# Substitutions in a minibinder against a SprT-like domain-containing protein

Target, a SprT-like domain-containing protein: MNIPAKFNLMGQTIEVEYLKGLRVETDGVGEAAYGLNKIRIQENAEGNPRTREAIEETFCHELVHWILKMMEENNLRIDERFVGIFSGLLHQALSTFSWD

Starting minibinder, 92 residues: SEEAFVEFERAAEALLVAAEILKERIRRARRTGAPTEEELEEMVRRFAHLVARFRELAAQVQAQPQPERYRREITRLRRKIERRLERLRELL

Predicted complex (target, then binder):
């Protein structure tokens, strides 16, 4: 699937940023950085190998966090089981779209 | 309560933004010489003071009964803030 450089939700522009050291700095491979208007993603780097599919799945995971934030659905937003299942299925759908 | 959690999360988000700004200032100073090392050390000390105040807030919120997912998120945010302070000190 294609990952955008930026997109809009509720009139706010959200940028997608790739970092070589996100895991070292945050102890995670993705971040919905609400105060920065960003999705931050650990790129494939020495010591932190990542497939394209893993990067795509991370993007979907953080996008779901952002959508739930904008909906003010705090209980679902902090429920990583829900976000994980939903974003995994979202990634499957988006990565298998076919146009004829 | 959800109200107490939202207030706590807002404080954590403000600290995460401040940490990111400070990280970029430290990295820029290595290239340009400004801010000075002394100025950067003072900024990190001020950030550490804010983290100390945040720890007090966290203790107050965690002393209240709350659902397990809120407890987990509070713990996660605390760890994230402590990690950012540790990384800033190492970068300095």
């Amino acid at each position: 699937m294609n990952i955008p450089a930026k997109f809009n939700l509720m009139g706010q522009t959200i940028e997608v940023e790739y970092l070589k050291g996100l895991r070292v700095e945050t102890d995670g491979v993705g971040e919905a950085a609400y105060g920065l208007n960003k999705i931050r993603i650990q790129e494939n780097a020495e010591g932190n190998p990542r497939t394209r599919e893993a990067i795509e799945e991370t993007f979907c995971h953080e996008l779901v966090h952002w959508i739930l934030k904008m909906m003010e659905e705090n209980n679902l937003r902090i429920d990583e089981r829900f976000v994980g299942i939903f974003s995994g299925l979202l990634h499957q759908a988006l990565s298998t779209f076919s146009w004829d | 309560s959800e109200e107490a959690f939202v207030e706590f999360e807002r404080a954590a988000e403000a600290l995460l933004v401040a940490a990111e700004i400070l990280k970029e200032r430290i990295r820029r100073a290595r290239r340009t010489g400004a801010p000075t090392e002394e100025e950067l050390e003072e900024m990190v000390r001020r950030f550490a003071h804010l983290v100390a105040r945040f720890r007090e807030l966290a203790a107050q919120v965690q002393a209240q009964p709350q659902p397990e997912r809120y407890r987990r998120e509070i713990t996660r945010l605390r760890r994230k803030i402590e990690r950012r302070l540790e990384r800033l000190r190492e970068l300095l």

The starting design met the target through helices 1 and 3. At one end of the site, binder Phe5, Arg69, Tyr70 and Glu73 surrounded target Ile78, and binder Glu9 paired with target Arg77. In the middle, binder Glu13 and Val17 lay against target Tyr34, Gly35 and Leu36. The other end was largely polar, involving target Val24, Glu25, Glu31 and Arg40.

The structures were modeled, so every effect on binding should be read as a prediction. Each step was built on and compared with the incumbent, the best design up to that point. Substitutions and residues belong to the binder unless labeled as the target's.

## The region around target Glu25 and Arg40

Step 1 combined V17I, R83N and R87T and was predicted to impair binding. Val17 had packed against target Gly35 and Leu36, whereas isoleucine kept only Gly35. Asn83 hydrogen-bonded to the backbone of target Glu25 in place of Val24, and Thr87 lost the arginine's slight contact with target Val24. The shorter helix 3 side chains may have covered this region less well, although the change at position 17 could also account for the result.

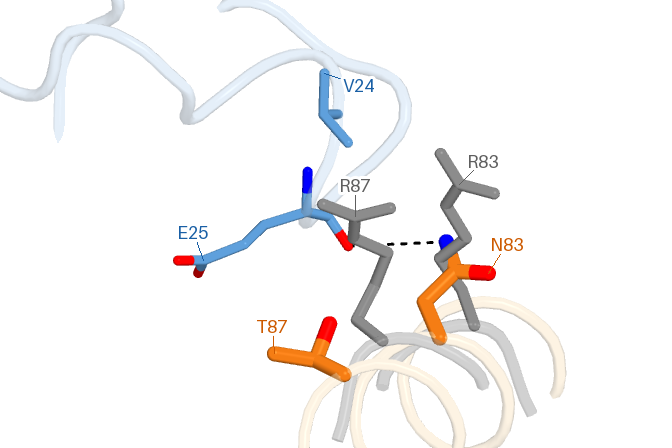
R83N and R87T near target Val24 and Glu25, with old side chains in gray, new ones in orange and target residues in blue. Here and below, any dashes link polar atoms that lie close in one sampled model; the text follows the consensus of the predictions, so the two can differ.

E20D and R84A, made together in step 2, were also predicted to impair binding. Asp20 retained the salt bridge to target Arg40 while moving clear of target Glu25, and Ala84 removed a positive charge near target Arg40. However, Arg83 traded its hydrogen bond to the target Val24 backbone for a salt bridge with target Asp27, and Arg69 left target Ile78. Relieving like-charge contacts apparently did not compensate for these shifts.

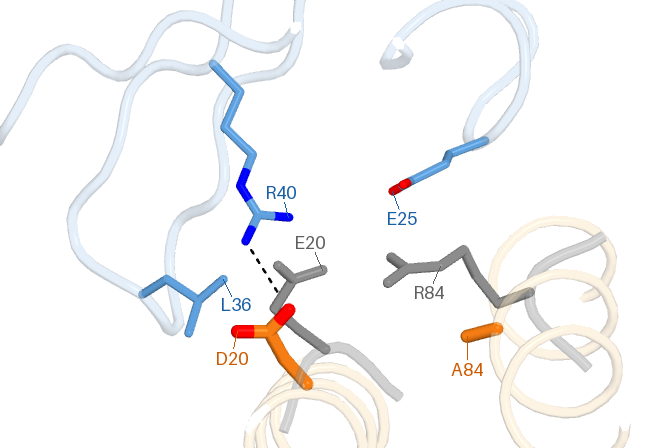
E20D and R84A with target Glu25, Leu36 and Arg40.

## Target Ile78 and the neighboring surfaces

Step 3 introduced F5A, R69W and Y70F, which were predicted to impair binding severely. No reliable bound arrangement emerged. All three original residues had packed on target Ile78, and Tyr70 had also hydrogen-bonded to target Asn75. Removing the Phe5 ring and the Tyr70 hydroxyl while adding a bulky tryptophan probably disrupted this cluster.

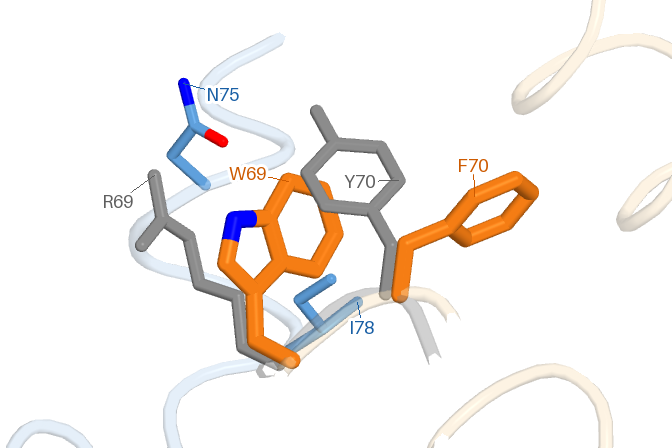
R69W and Y70F near target Asn75 and Ile78, with the variant superimposed on the earlier design's pose.

In step 4, V17L, E20D and E73D were predicted to impair binding greatly, again leaving the binder's placement uncertain. The original residues had contacted target Gly35 and Leu36, target Arg40, and target Ile78, respectively. Leucine extends farther than valine and aspartate less far than glutamate, so the fit may have suffered in several places.

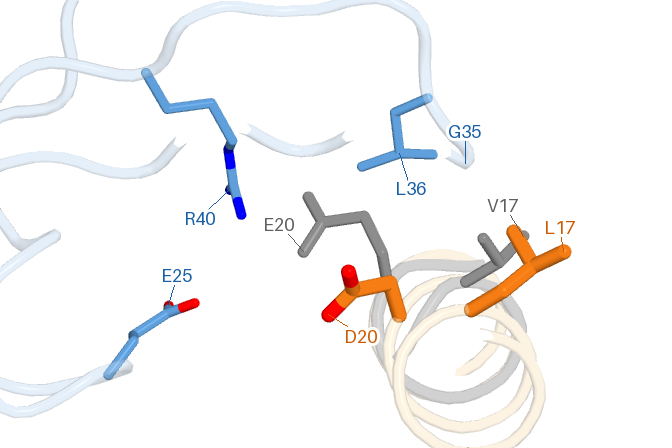
E20D and V17L near target Glu25, Gly35, Leu36 and Arg40, with the variant overlaid on the earlier design's pose.

Step 5 paired E2Q with R87Y and was predicted to improve binding. Arg87 had only grazed target Val24, but tyrosine packed on both Val24 and Glu25 of the target. Nearby, Arg83 gained packing on target Asp27, while Arg84 packed on target Thr26 and paired with target Glu31. Gln2 lost the glutamate's hydrogen bond to target Asn74, making the broad aromatic ring the likelier, though unproven, source of the gain. This variant became the incumbent.

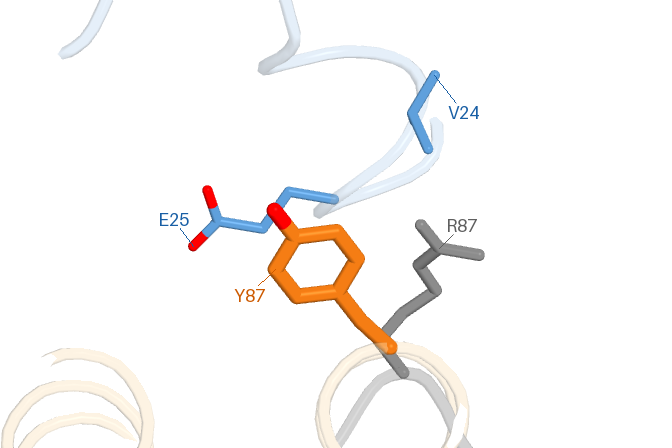
R87Y beside target Val24 and Glu25.

For E9Q, V17L and R69W in step 6, the prediction was strongly impaired binding, and the complex could not be modeled with confidence. Glutamine lacks the charge with which Glu9 had paired with target Arg77. The other substitutions added bulk where Val17 had met target Gly35 and Arg69 had met target Ile78, possibly crowding both sites.

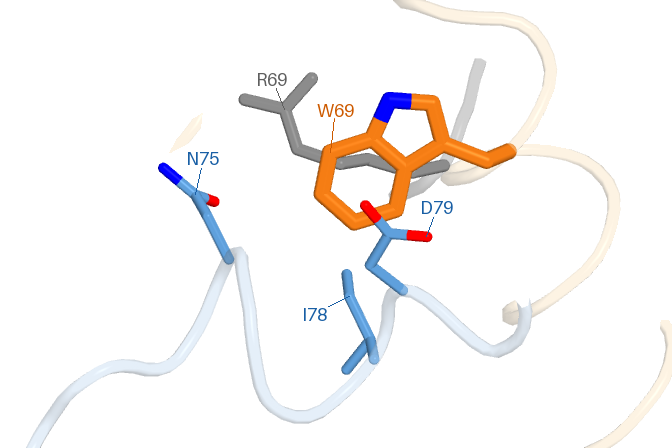
R69W with target Asn75, Ile78 and Asp79.

Step 7 consisted of V17L and E73D and was predicted to impair binding markedly. Asp73 still packed on target Ile78, but Leu17 only brushed target Gly35 and Leu36. Glu13 also lost its packing on target Tyr34 and its hydrogen bond to the target Gly35 backbone. Because glycine has no side chain, a partner can approach it closely, and the longer leucine may have held helix 1 away.

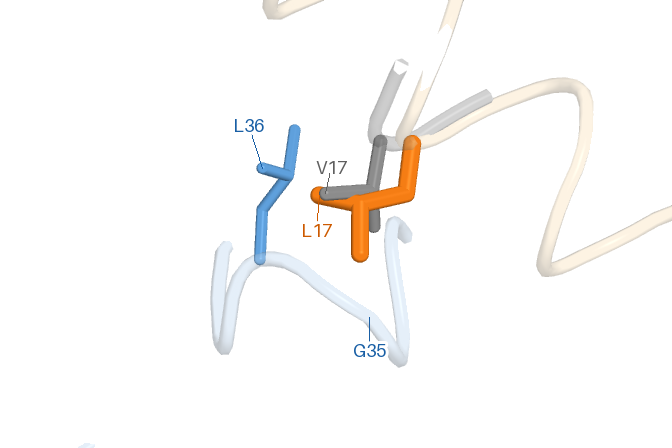
V17L opposite target Gly35 and Leu36.

## Charged residues along the interface

E9D, E13K and K80L made up step 8 and were predicted to impair binding sharply. The model gave no dependable docking position. Glu9 had formed a salt bridge with target Arg77, Glu13 had contacted target Tyr34 and Gly35, and Lys80 had paired with target Glu31. Shortening the first, reversing the charge of the second and neutralizing the third plausibly disturbed the match of charges across the site.

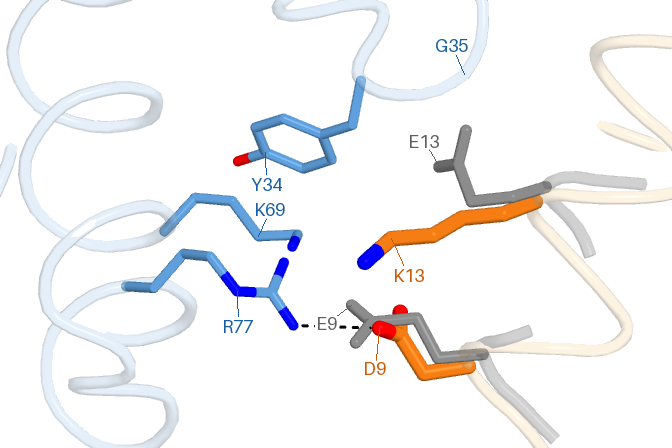
E13K and E9D with target Tyr34, Gly35, Lys69 and Arg77.

Step 9, with F5D, E9R and E73R, was predicted to impair binding severely and likewise yielded no trustworthy complex. Phe5 and Glu73 had packed on target Ile78, a hydrophobic side chain poorly suited to an aspartate in place of a ring. Arginine at position 9 would also be expected to repel target Arg77, the glutamate's former partner.

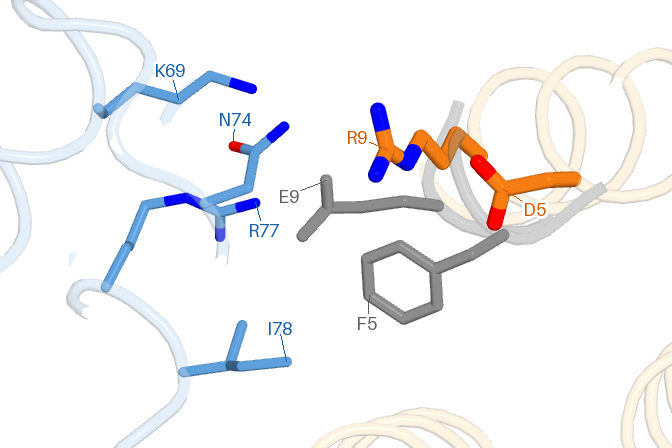
E9R and F5D near target Lys69, Asn74, Arg77 and Ile78, with the variant placed on the earlier design's pose.

Step 10 brought together P35D, R69V and E73A, which were predicted to improve binding. Val69 and Ala73 packed on target Ile78, as their charged predecessors had, and the valine also reached target Asp79. Arg76 gained a hydrogen bond to the target Ile78 backbone and packed on target Glu80, although Glu13 lost its bond to target Gly35. Compact nonpolar side chains probably suited the isoleucine better and let helix 3 settle against it. Loop position 35 made no lasting target contact before or after. All three substitutions were carried forward.

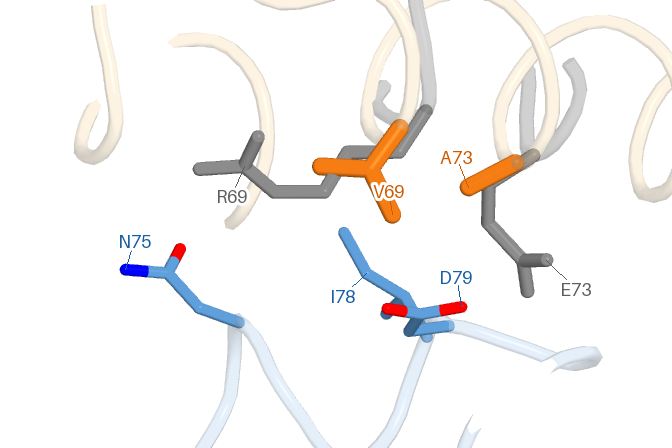
R69V and E73A around target Asn75, Ile78 and Asp79.

The combination of Q2H, L16G and K23E in step 11 was predicted to impair binding considerably. Lys23 had packed on target Glu25 and formed a salt bridge with it, whereas Glu23 set one acid against another. Position 2 remained peripheral, and Gly16 lost a marginal contact with target Glu31. Val17 left target Gly35, and the salt bridges of Arg83 and Arg84 disappeared. Charge repulsion and a helix loosened by glycine were both plausible causes.

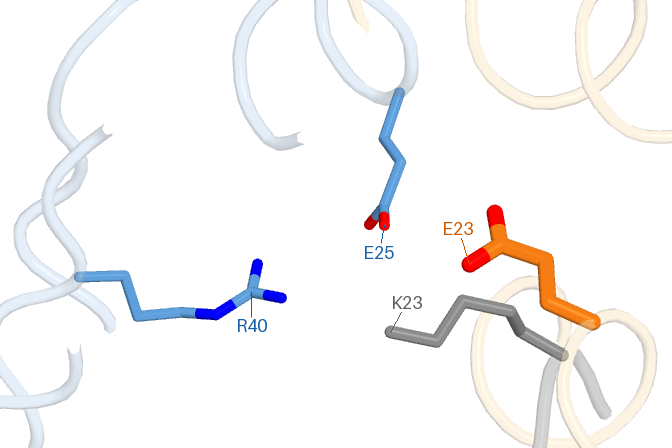
K23E with target Glu25 and Arg40.

With E9Q, V17S and R83V, step 12 was predicted to impair binding heavily. Gln9 replaced the salt bridge to target Arg77 with glancing contacts, and Ser17 scarcely reached target Gly35. Val83 still packed on target Thr26 and Asp27, but its side chain could neither hydrogen-bond to the target Val24 backbone nor pair with Asp27. New salt bridges elsewhere, including one from Glu13 to target Arg77, evidently did not offset these losses.

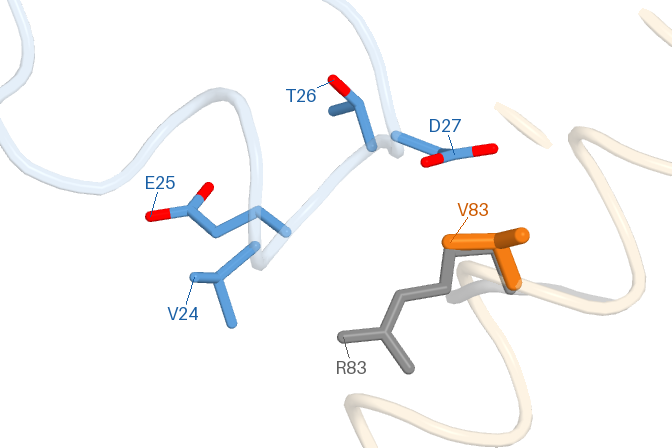
R83V beside target Val24, Glu25, Thr26 and Asp27.

Step 13 carried F5Q, A73S and R84Q and was predicted to impair binding greatly, with no well-defined bound position. Two nonpolar neighbors of target Ile78 became polar, and Gln84 lacked the charge with which Arg84 had paired with target Glu31. As in steps 3 and 9, loss of the Phe5 ring was a likely contributor.

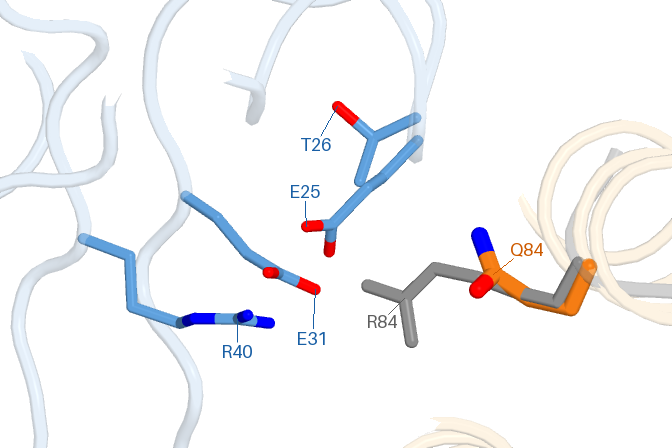
R84Q near target Glu25, Thr26, Glu31 and Arg40, with the variant superimposed on the earlier design's pose.

## The center of the site and its borders

Step 14 made the substitutions E13L and R76L, which were predicted to impair binding strongly. Glu13 had lightly touched target Tyr34 and Gly35, while Arg76 had hydrogen-bonded to the target Ile78 backbone and packed on target Glu80. Neither leucine kept a stable contact. Losing the arginine's reach and hydrogen bond was the more evident cost, and added hydrophobicity brought no packing in return.

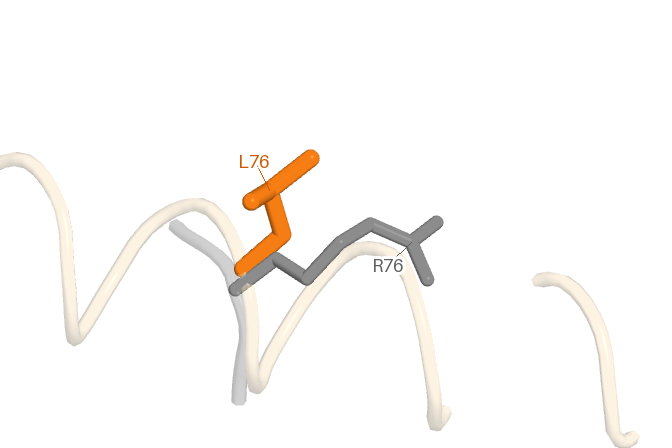
R76L, with the old binder overlaid on the new pose and no target residue near enough to be drawn.

In step 15, L16V, T36A and K80S were predicted to improve binding, and the variant became the incumbent. Val16 lightly touched target Leu36 as well as target Glu31, which the leucine had already skimmed. Loop position 36 stayed out of contact. Ser80 gave up the lysine's salt bridge to target Glu31 and only brushed target Thr26, and Arg83 lost its pairing with target Asp27. The contacts did not explain the gain, but it suggested that these salt bridges were dispensable.

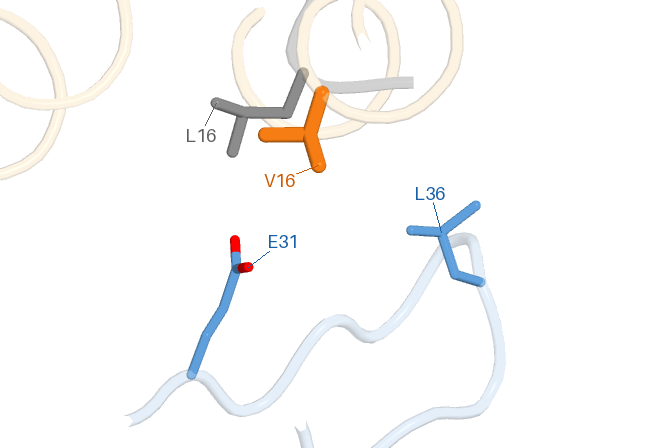
L16V near target Glu31 and Leu36.

E13N, R31A and E90S, in step 16, were predicted to leave binding essentially unchanged, and the incumbent was retained. In that design Glu13 packed on target Tyr34 and paired with target Lys69, whereas Asn13 kept only a faint contact with Tyr34. Position 31 lay outside the interface, and Ser90 lost a marginal contact with target Val24. The charge at position 13 therefore seemed unnecessary in this setting.

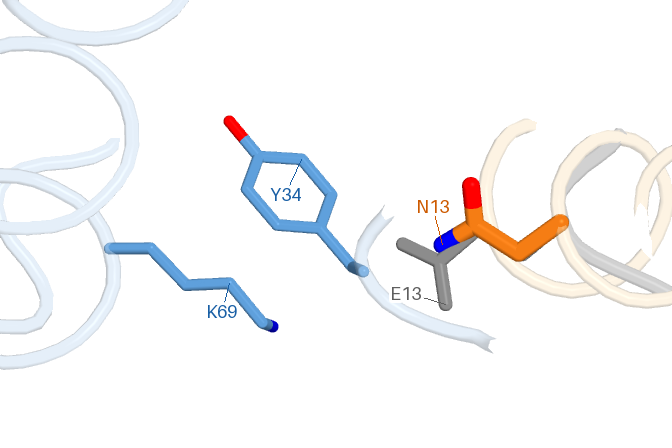
E13N with target Tyr34 and Lys69.

## The face of target Asn75, Arg77 and Ile78

Step 17 combined E9Y with S80V and was predicted to impair binding substantially. Tyr9 hydrogen-bonded to target Arg77 and packed on both it and target Ile78, but the salt bridge was gone. Val80, like the serine, just grazed target Thr26. The added packing seemed a poor replacement for the charge pair, although valine's weak preference for helices could have contributed.

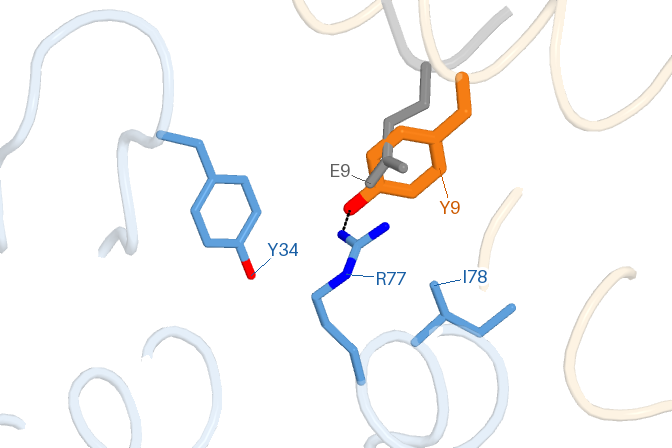
E9Y with target Tyr34, Arg77 and Ile78.

A large impairment of binding was predicted for step 18, comprising L50G, E56A and Y70P. Pro70 remained against target Ile78 but lost the tyrosine's hydrogen bond to target Asn75, and Arg76 lost its bond to the target Ile78 backbone. Positions 50 and 56, on helix 2, had no sustained target contact in either design. Glycine and proline both destabilize helices, so the damage may have extended to the binder's fold.

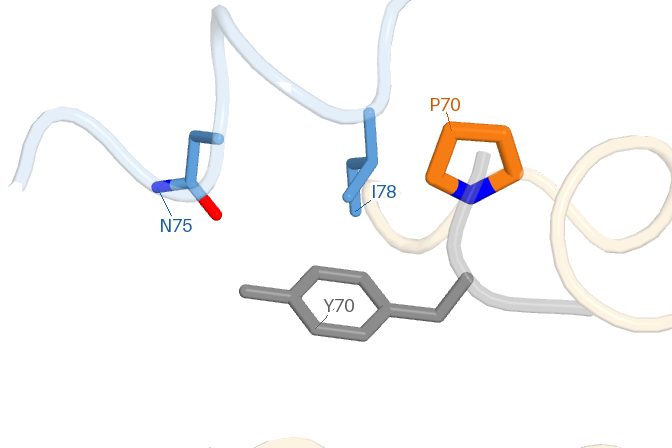
Y70P beside target Asn75 and Ile78.

Step 19 introduced F5L, E9Q and Y87H, which were predicted to impair binding markedly. Leu5 still packed on target Ile78, although Val69 no longer did. Gln9 touched that isoleucine and hydrogen-bonded to target Arg77 without a salt bridge. His87 kept target Glu25 but lost target Val24. These fairly conservative changes each gave up some surface or charge, and the losses may have accumulated.

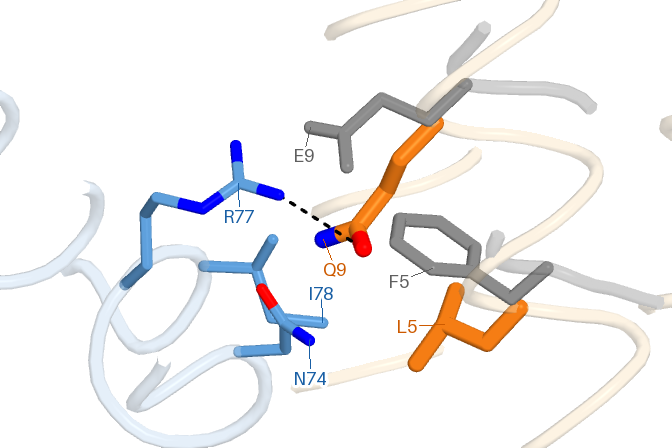
E9Q and F5L near target Asn74, Arg77 and Ile78.

## The resulting interface

The best design came from step 15 and carried E2Q, L16V, P35D, T36A, R69V, E73A, K80S and R87Y. It had a confidently modeled interface and was predicted to bind far better than the starting design.

Final sequence: SQEAFVEFERAAEALVVAAEILKERIRRARRTGADAEEELEEMVRRFAHLVARFRELAAQVQAQPQPEVYRRAITRLRRSIERRLEYLRELL

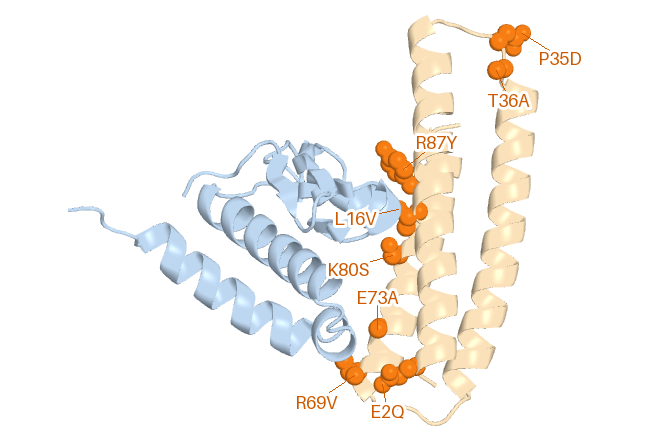
The whole final complex, with the target in pale blue, the binder in pale orange and side chains that differ from the start as orange spheres.

Because substitutions were always made in groups, individual preferences remained inferences. The predictions favored enclosing target Ile78 with aromatic Phe5 and Tyr70 and compact, nonpolar Val69 and Ala73. Alongside these, Tyr70 hydrogen-bonded to target Asn75, Arg76 reached the target backbone, and Glu9 paired with target Arg77. Every variant that replaced Phe5 or Glu9 was predicted to bind far worse.

In the middle, the models favored a small hydrophobic valine at position 17 against target Gly35 and Leu36, while position 13 tolerated asparagine. At the other end, they favored Tyr87 across target Val24 and Glu25, Lys23 opposite target Glu25, and Glu20 opposite target Arg40. Long, basic Arg83 and Arg84 reached the target Val24 backbone and target Glu31, respectively, and a small serine sufficed at position 80.

The predictions argued against larger or polar side chains at position 17, tryptophan at 69, an acid at 23, loss of the glutamate at 9, and glycine or proline within the helices.